# Side-chain substitutions in a minibinder for threonylcarbamoyl-AMP synthase

The target was threonylcarbamoyl-AMP synthase from Alicyclobacillus, an enzyme that makes a precursor for tRNA modification.

Target sequence: MKVWHVAGVTGSELESILAEPARRLRAGEVIAFPTETVYGLGANAWDETAVRKIFAAKGRPADNPLIVHIAHESDLDGVVANPSTIPEPARRLMKAFWPGPLTLILPAHEKLATAVHPGMDTVGVRMPDDPVAHSLIAAAGCPIAAPSANSSGRPSPTTADTVAHDLADRIDGLVDGGPCIVGLESTVAAVTDNEGIVYRPGWITPEELAEVAGVPFRLDPHLEGGGETPRSPGMKYRHYAPDAKVSVWWGETEKVVEAVQEFSTATKQGDLTGGPDQGDHAGGADQGDHVTASGQGGPRLAIICPADFPVIEGVTERWSPGTDEPYETGLSRELYSRLRWADDVDADFVLIVGVPPKGHGLALMNRLQKASEGRLFHV

Starting binder, a helical design of 69 residues: SEADLLRIVAFMLMDYGERLKERGDRRRLEAVVEHAERTFRRYEEATDDPDEFRRLEREFREFLRYIRR

This is the structural model for those sequences.
Amino acid sequence: MKVWHVAGVTGSELESILAEPARRLRAGEVIAFPTETVYGLGANAWDETAVRKIFAAKGRPADNPLIVHIAHESDLDGVVANPSTIPEPARRLMKAFWPGPLTLILPAHEKLATAVHPGMDTVGVRMPDDPVAHSLIAAAGCPIAAPSANSSGRPSPTTADTVAHDLADRIDGLVDGGPCIVGLESTVAAVTDNEGIVYRPGWITPEELAEVAGVPFRLDPHLEGGGETPRSPGMKYRHYAPDAKVSVWWGETEKVVEAVQEFSTATKQGDLTGGPDQGDHAGGADQGDHVTASGQGGPRLAIICPADFPVIEGVTERWSPGTDEPYETGLSRELYSRLRWADDVDADFVLIVGVPPKGHGLALMNRLQKASEGRLFHV
Amino acid sequence: SEADLLRIVAFMLMDYGERLKERGDRRRLEAVVEHAERTFRRYEEATDDPDEFRRLEREFREFLRYIRR
């Protein structure tokens, strides 16, 4: 795998470095690249063989469509069928949010590789707001189909190191532009002259879409009607999941603190009563003062919480976003790296303090619902 | 409520037990199964929802069947 280091590089130097990966993309190579949201694994969207390499590298199901990335609005001519028929509300969204973390569902051009939109006559299209992505796509001279650049089912990569960890021996190249600044995938929406629908929440909220488009927006019923209870053994939601078992707890802070502490306490009691290692704990002066973040012999607990969240007894690893921005903003930016961090610290469970699922909390809680496999509790 | 928390703890212990089975950690698995049983009995005493109790009871039986394979 070839790596191009362009973090902090701008202008003509950036264009010079990106000339080679752009040429390779156009020629059918598979190259990971940064966006403001997550790293994407890119291929020439007009090249069937190149697009199919994406699915092989990720182990991604062949019926799972890809998003097409463009550099300029004129690039729609090779991506969208009959661009002159794009409804005016969609044009308003493009003007307001492109470049940016918005994906619009539009009629698919016949030139697109069929693997981009399998069994469909529409495609998701986005103009990313990242100077590296923009320059790379523009220099390639073709639209770039890209999912997130992770192994399928794992948390999405927001750093080049994560891409390399997952895919280094399965892809042709990686453009390292540094960490992504938004952290969650784009908003995916469609809109007509009368209404819009959000298929995936992202940083741009349904309220912002409605205001700009001038029509009401609703959430896809499948986002609301995922009716399977996560409580059955063996039932799982797929997406964004670390090996650690994720649970999400939200509500009034005092009730969340109480619930999380009771959970930690309850998970520790079994190992204290039954293990052959009870003799090893007989030096028990430390038991009386509660000095450790974890009890002996229980599952290892990690917590992701606000910086001012009280200390939870029995938790061995803790992470909080910085306090210079709202909690949901900092958590959104770091979420995927912190889900992988839970495994790096050998956590069995990671407890995540959530937020109300509205505004920018909507996308965050959508991803947390999936990563927790439905273990999301309003207390 | 105490019942809601006990239900959550029971589900998380069952998930942990499944992970221990996959890892082959039989010693911890036995302790976790006993802990899940105690949590389930506490839930039975705390709950006023017989339909949810029957659902959790079914899930616990399925868990035990899986663990004992």

The site comprised a target helix including F263 and A266, strands carrying W249, F349 and F377, and the surrounding loops. Below, residues numbered up to 69 belong to the binder and those above 200 to the target. Each mutant was compared with the parent sequence, meaning the best design up to that point. Every structure and binding outcome was predicted by computer, not measured.

## 1. D4N and R28Q

D4, in the binder's first helix, had no steady target contact, while R28, in the second, hydrogen-bonded to the G297 backbone. With D4N and R28Q, predicted affinity rose, and the mutant became the parent sequence. The binder shifted, N4 hydrogen-bonded to the H378 backbone, and Q28 only grazed the target. An amide can donate a hydrogen bond where a carboxylate cannot, which may have helped, though neither substitution was tested alone.

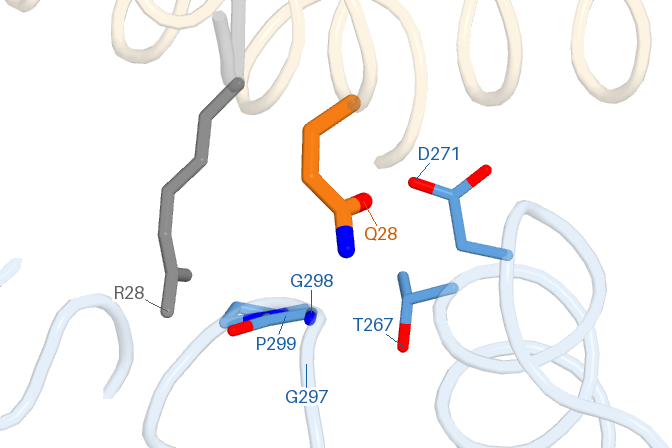
R28Q near target T267, G297 and G298, with the old side chain gray, the new one orange and target residues blue. Here and below, any dashes link polar atoms that lie close in one sampled model; the text goes by what most predictions agree on, which may be fewer bonds.

## 2. F11S and R42H

F11 lay against F377, and R42 formed a salt bridge with E262. Substituting F11S and R42H left predicted binding about level, so the parent sequence stayed. S11 just brushed R231, and H42 made no steady contact. In the shifted pose L5 reached F263, so new packing may have offset the losses.

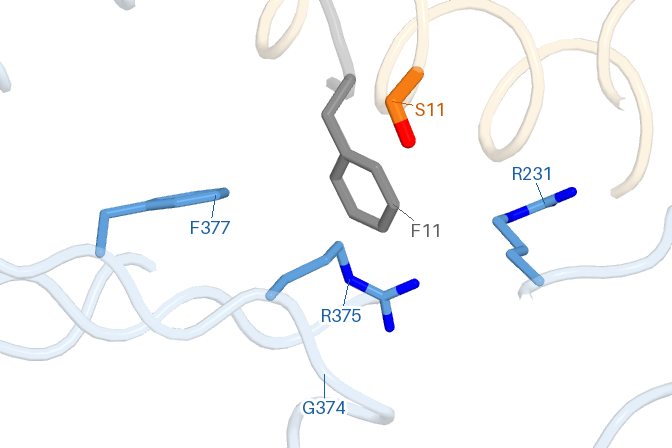
F11S with target R231, R375 and F377.

## 3. I8V and D15L

I8 rested on W249 and F377, and D15 touched F349 and paired with the charge of R375. I8V with D15L made little difference to the prediction and was not kept. As the binder moved, V8 retained both aromatic partners and added F263, while L15 packed against R375. Nonpolar contact may have compensated for the missing salt bridge.

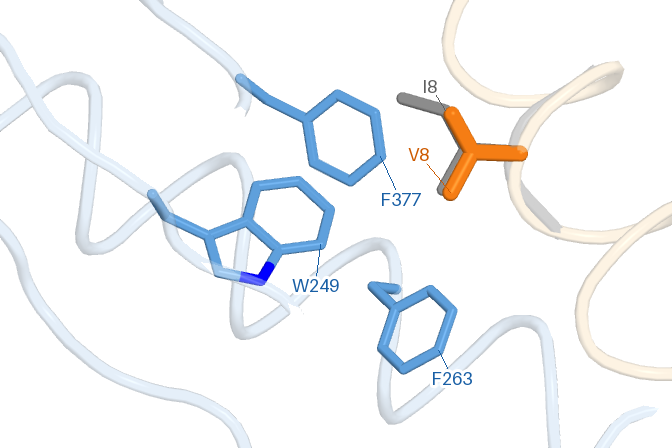
I8V with target W249, F263 and F377, the old binder superimposed on the new pose.

## 4. L5Y and R27K

L5 sat against E258, A259 and E262 on the target helix, and R27 formed a salt bridge with D271. L5Y with R27K was predicted to bind far worse and was dropped. The model found no reliable placement for the binder. Lysine preserved the positive charge, making the bulky tyrosine the likelier, though unproven, cause.

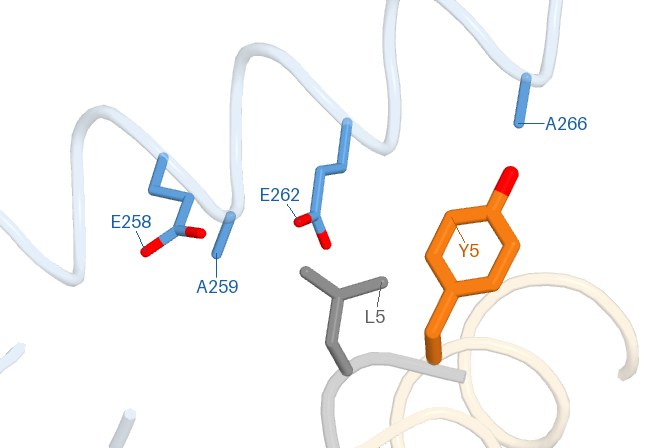
L5Y with target E258, A259 and E262.

## 5. I8M and R42D

I8 contacted W249 and F377, and R42 was paired with E262. The I8M and R42D mutant came out about even in the prediction, leaving the parent sequence in place. Flexible M8 reached the same rings in a shifted pose, and D42 had no lasting contact. Even reversing this charge was tolerated, suggesting that the E262 salt bridge was dispensable.

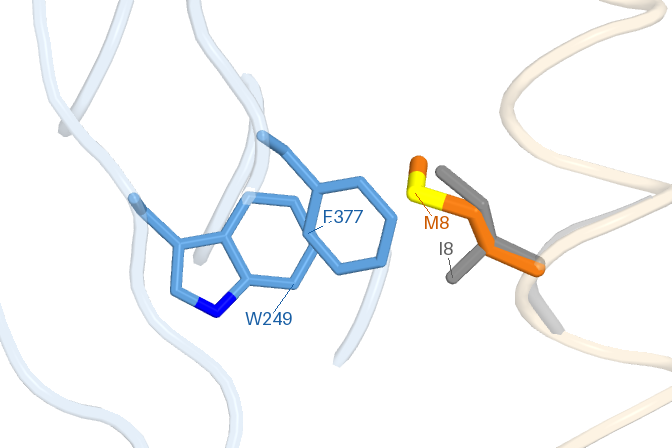
I8M with target W249 and F377, the old binder overlaid on the new pose.

## 6. N4D and Y16T

N4 hydrogen-bonded to the H378 backbone. Y16 packed against T267, G298, P299 and F349 and hydrogen-bonded to the G298 backbone. Predicted affinity fell sharply with N4D and Y16T, and both were discarded. No dependable pose emerged. The starting binder had docked with D4, so suspicion fell mainly on threonine, probably too short to fill the space left by tyrosine.

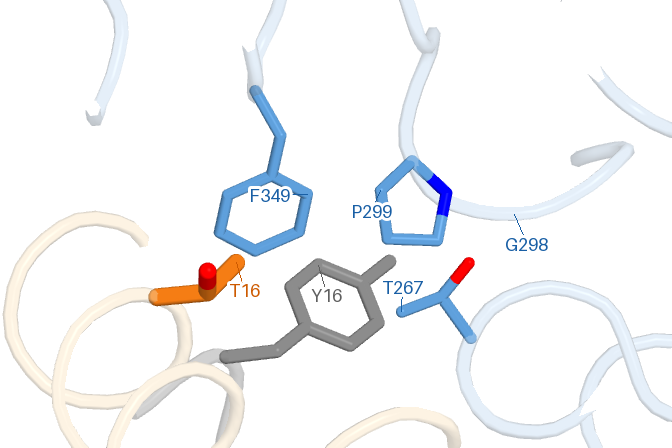
Y16T with target T267, G298, P299 and F349.

## 7. L13V, Y16E and R23S

L13 lay on F263 and A266, Y16 lay between P299 and F349, and R23 formed a salt bridge with D348. Together, L13V, Y16E and R23S were expected to hurt binding badly and were rejected. The binder's position became uncertain. Less nonpolar bulk, a lost charge pair and a new carboxylate near D348 could each have contributed.

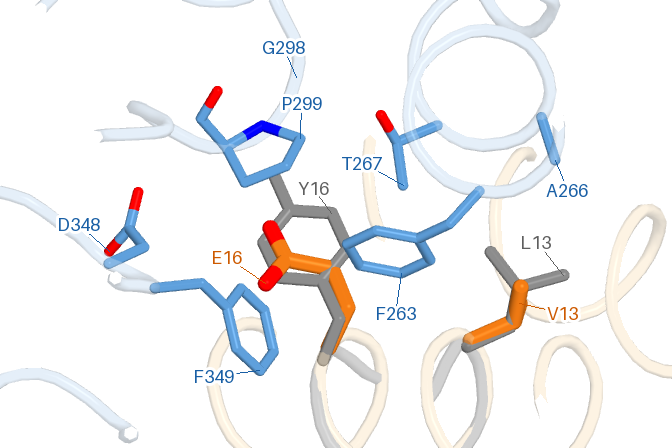
Y16E and L13V with target F263, A266, P299 and F349, the mutant placed on the earlier pose.

## 8. L5H, M12V and R23N

L5 touched the target helix and R23 paired with D348, while M12 reached among S247, W249, F263, F349, R375 and F377. L5H, M12V and R23N came out far behind in the prediction and went no further. There was no trustworthy pose to inspect. Valine plausibly lacked the reach for that aromatic pocket, but the other substitutions may have shared the blame.

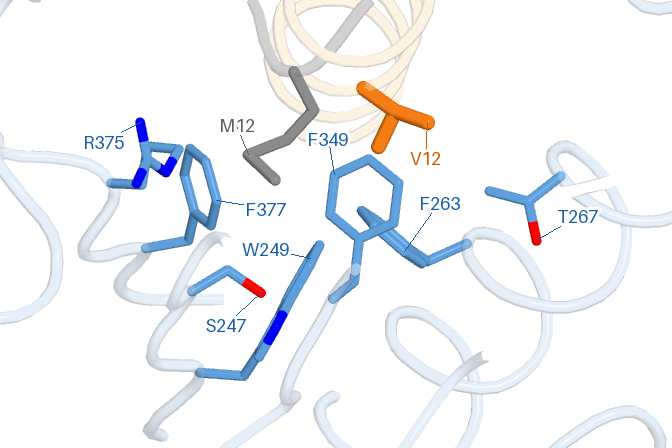
M12V with target W249, F263, F349 and F377.

## 9. M12W and R42E

M12 occupied the aromatic pocket, and R42 paired with E262. Combining M12W with R42E was predicted to destabilize the complex severely, so the parent sequence stood. The model could not settle on a pose. Because an acidic residue at position 42 had been tolerated in mutant 5, the large, rigid tryptophan was the more probable cause.

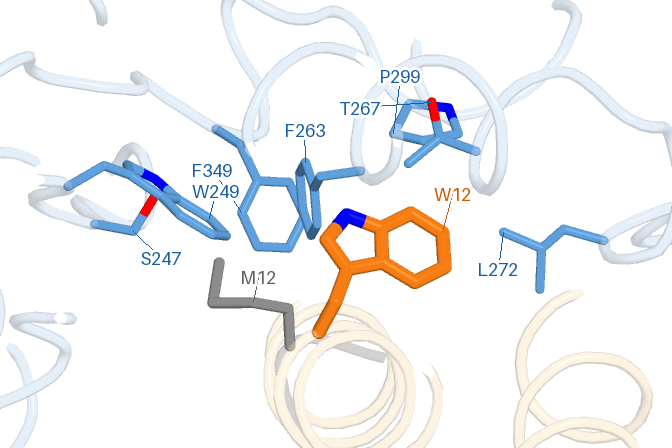
M12W with target W249, F263 and F349.

## 10. Y16L, R19M and A31H

Y16 contacted T267, G298, P299 and F349. R19 hydrogen-bonded to the backbones of D243 and D348 and formed a salt bridge with D348, while A31 touched G270. Y16L, R19M and A31H were predicted to bind far better, giving a new parent sequence.

In an adjusted pose, L16 kept T267, P299 and F349, M19 packed against K245, D348 and F349, and H31 remained on G270. Methionine may have extended the nonpolar surface around F349 at less cost than burying an arginine, but its contribution was not isolated.

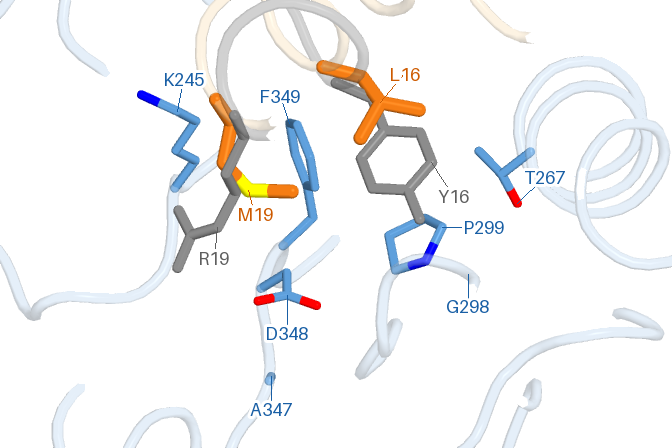
Y16L and R19M with target K245, T267, P299, D348 and F349.

## 11. E59D

E59, in the binder's third helix, had no steady partner. E59D left predicted affinity essentially unchanged and was not adopted. D59 touched R231, but this peripheral loop contact apparently added little.

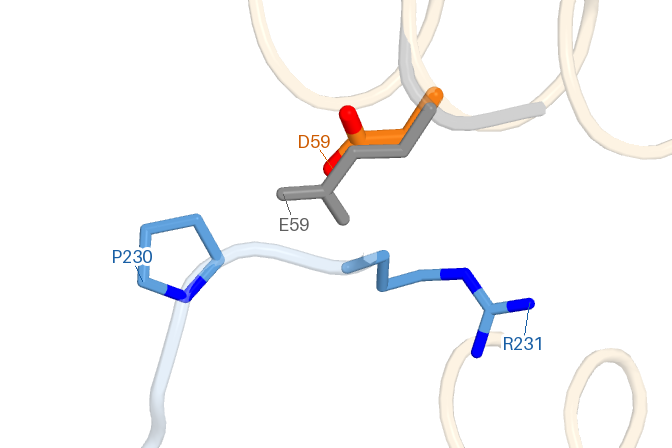
E59D with target P230 and R231.

## 12. F11T and L16Y

F11 packed against R375 and F377, and L16 against T267, P299 and F349. With F11T and L16Y, the mutant came out ahead in the prediction and became the parent sequence. T11 still touched F377, and Y16 had the same partners as leucine. Elsewhere, E18 and Y66 gained contact with P233, perhaps because the smaller threonine let that loop approach. Tyrosine's return also suggested that mutant 10 had not owed its gain to leucine.

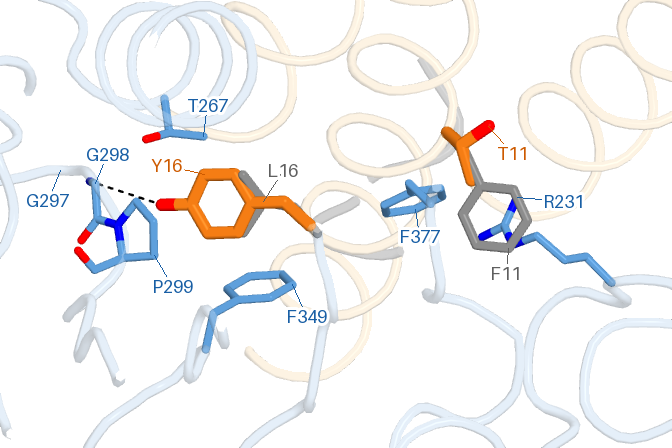
L16Y and F11T with target T267, P299, F349 and F377.

## 13. L5Y and Y16V

L5 lay along E258, A259 and E262, and Y16 against T267, P299 and F349. Predicted affinity fell steeply with L5Y and Y16V, and neither was kept. Y5 hydrogen-bonded to E262, while V16 touched F263 but lost P299. The binder shifted, and M12 lost F349 and R375. Extra bulk at one position and too little at the other may have tilted the helix away from its central contacts.

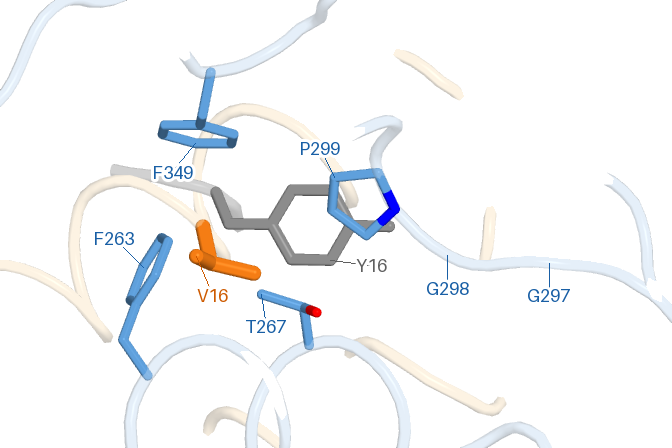
Y16V with target F263, T267, P299 and F349.

## 14. Y16L, R42Y and E59T

Y16 rested on T267, P299 and F349, R42 paired with E262, and E59 grazed R231. Y16L, R42Y and E59T were predicted to bind worse and were set aside. The pose changed, leaving L16 on D348, Y42 on Q269 and T59 without a steady contact. Leucine had fitted in mutant 10, so the setback may have reflected this combination rather than leucine itself.

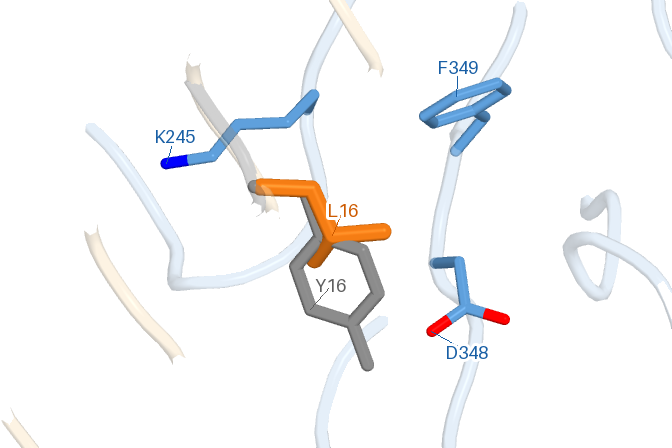
Y16L with target K245, D348 and F349, the old binder superimposed on the new pose.

## 15. I8A

I8 contacted W249, F377 and V379. On its own, I8A was predicted to stabilize the complex, and it entered the parent sequence. A8 still touched both rings, although V379 was lost, as was the contact between L5 and E262. The contacts did not explain the gain, but alanine's preference for helices or a less crowded fit might.

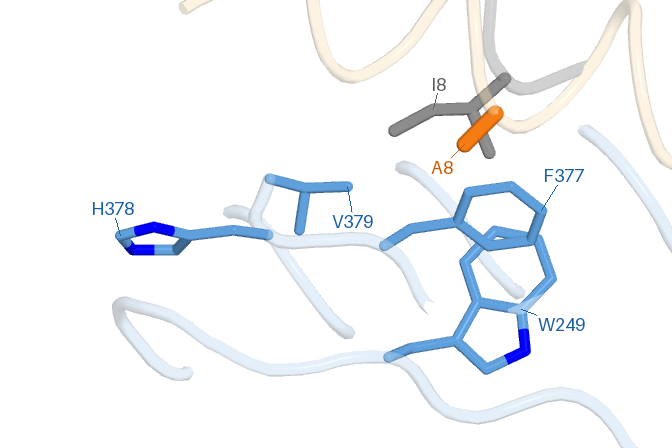
I8A with target W249, F377 and V379.

## 16. L5V

L5 now touched E258 and A259. L5V had no clear effect on predicted binding, so leucine stayed. V5 retained A259, N4 picked up V379, and E62 lost P233. A compact aliphatic side chain seemed sufficient here.

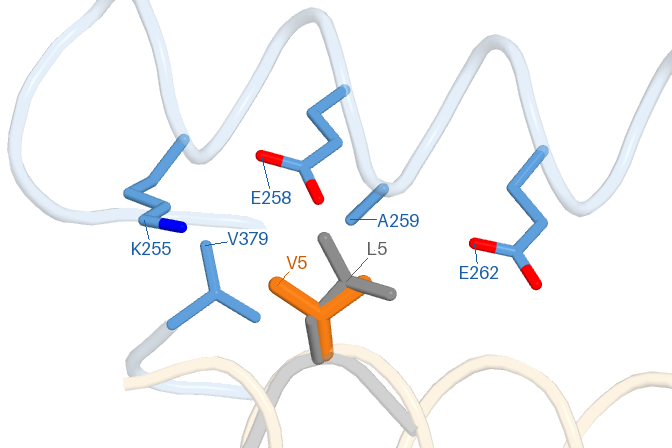
L5V with target E258, A259 and V379.

## The resulting design and the target's preferences

Mutant 15 was the best overall and was predicted to bind far better than the starting binder, with a confidently modelled interface. It carried D4N, I8A, F11T, R19M, R28Q and A31H.

Final binder: SEANLLRAVATMLMDYGEMLKERGDRRQLEHVVEHAERTFRRYEEATDDPDEFRRLEREFREFLRYIRR

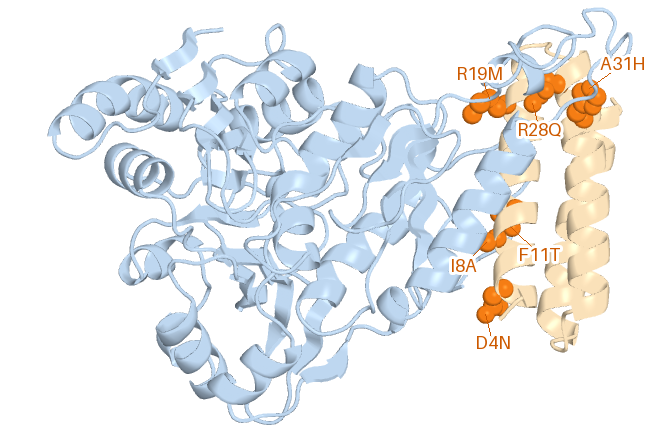
The whole final complex, with the target pale blue, the binder pale orange and side chains that differ from the start as orange spheres.

The predictions favored a largely nonpolar face on the binder's first helix, centered on M12 among target W249, F263, F349 and F377. Beside it, L13 covered F263 and A266, Y16 lay against P299 and F349, and M19 extended toward K245. Position 16 suited tyrosine or, in some settings, leucine. Smaller side chains were favored near F377: alanine at position 8, the only gain traced to a single substitution, and threonine at position 11. Position 5 accepted leucine or valine.

Polar contacts lined the edges, including N4 with the H378 backbone, Q28 with the T267 backbone and R23 with D348. The salt bridges from D15 and R42 appeared replaceable, whereas R23 was changed only in mutants that lost a reliable pose.

The predictions argued against tyrosine or histidine at position 5, valine or tryptophan at position 12, and threonine, valine or glutamate at position 16. All of these were tried alongside other substitutions, so each remained a suspected rather than a proven liability.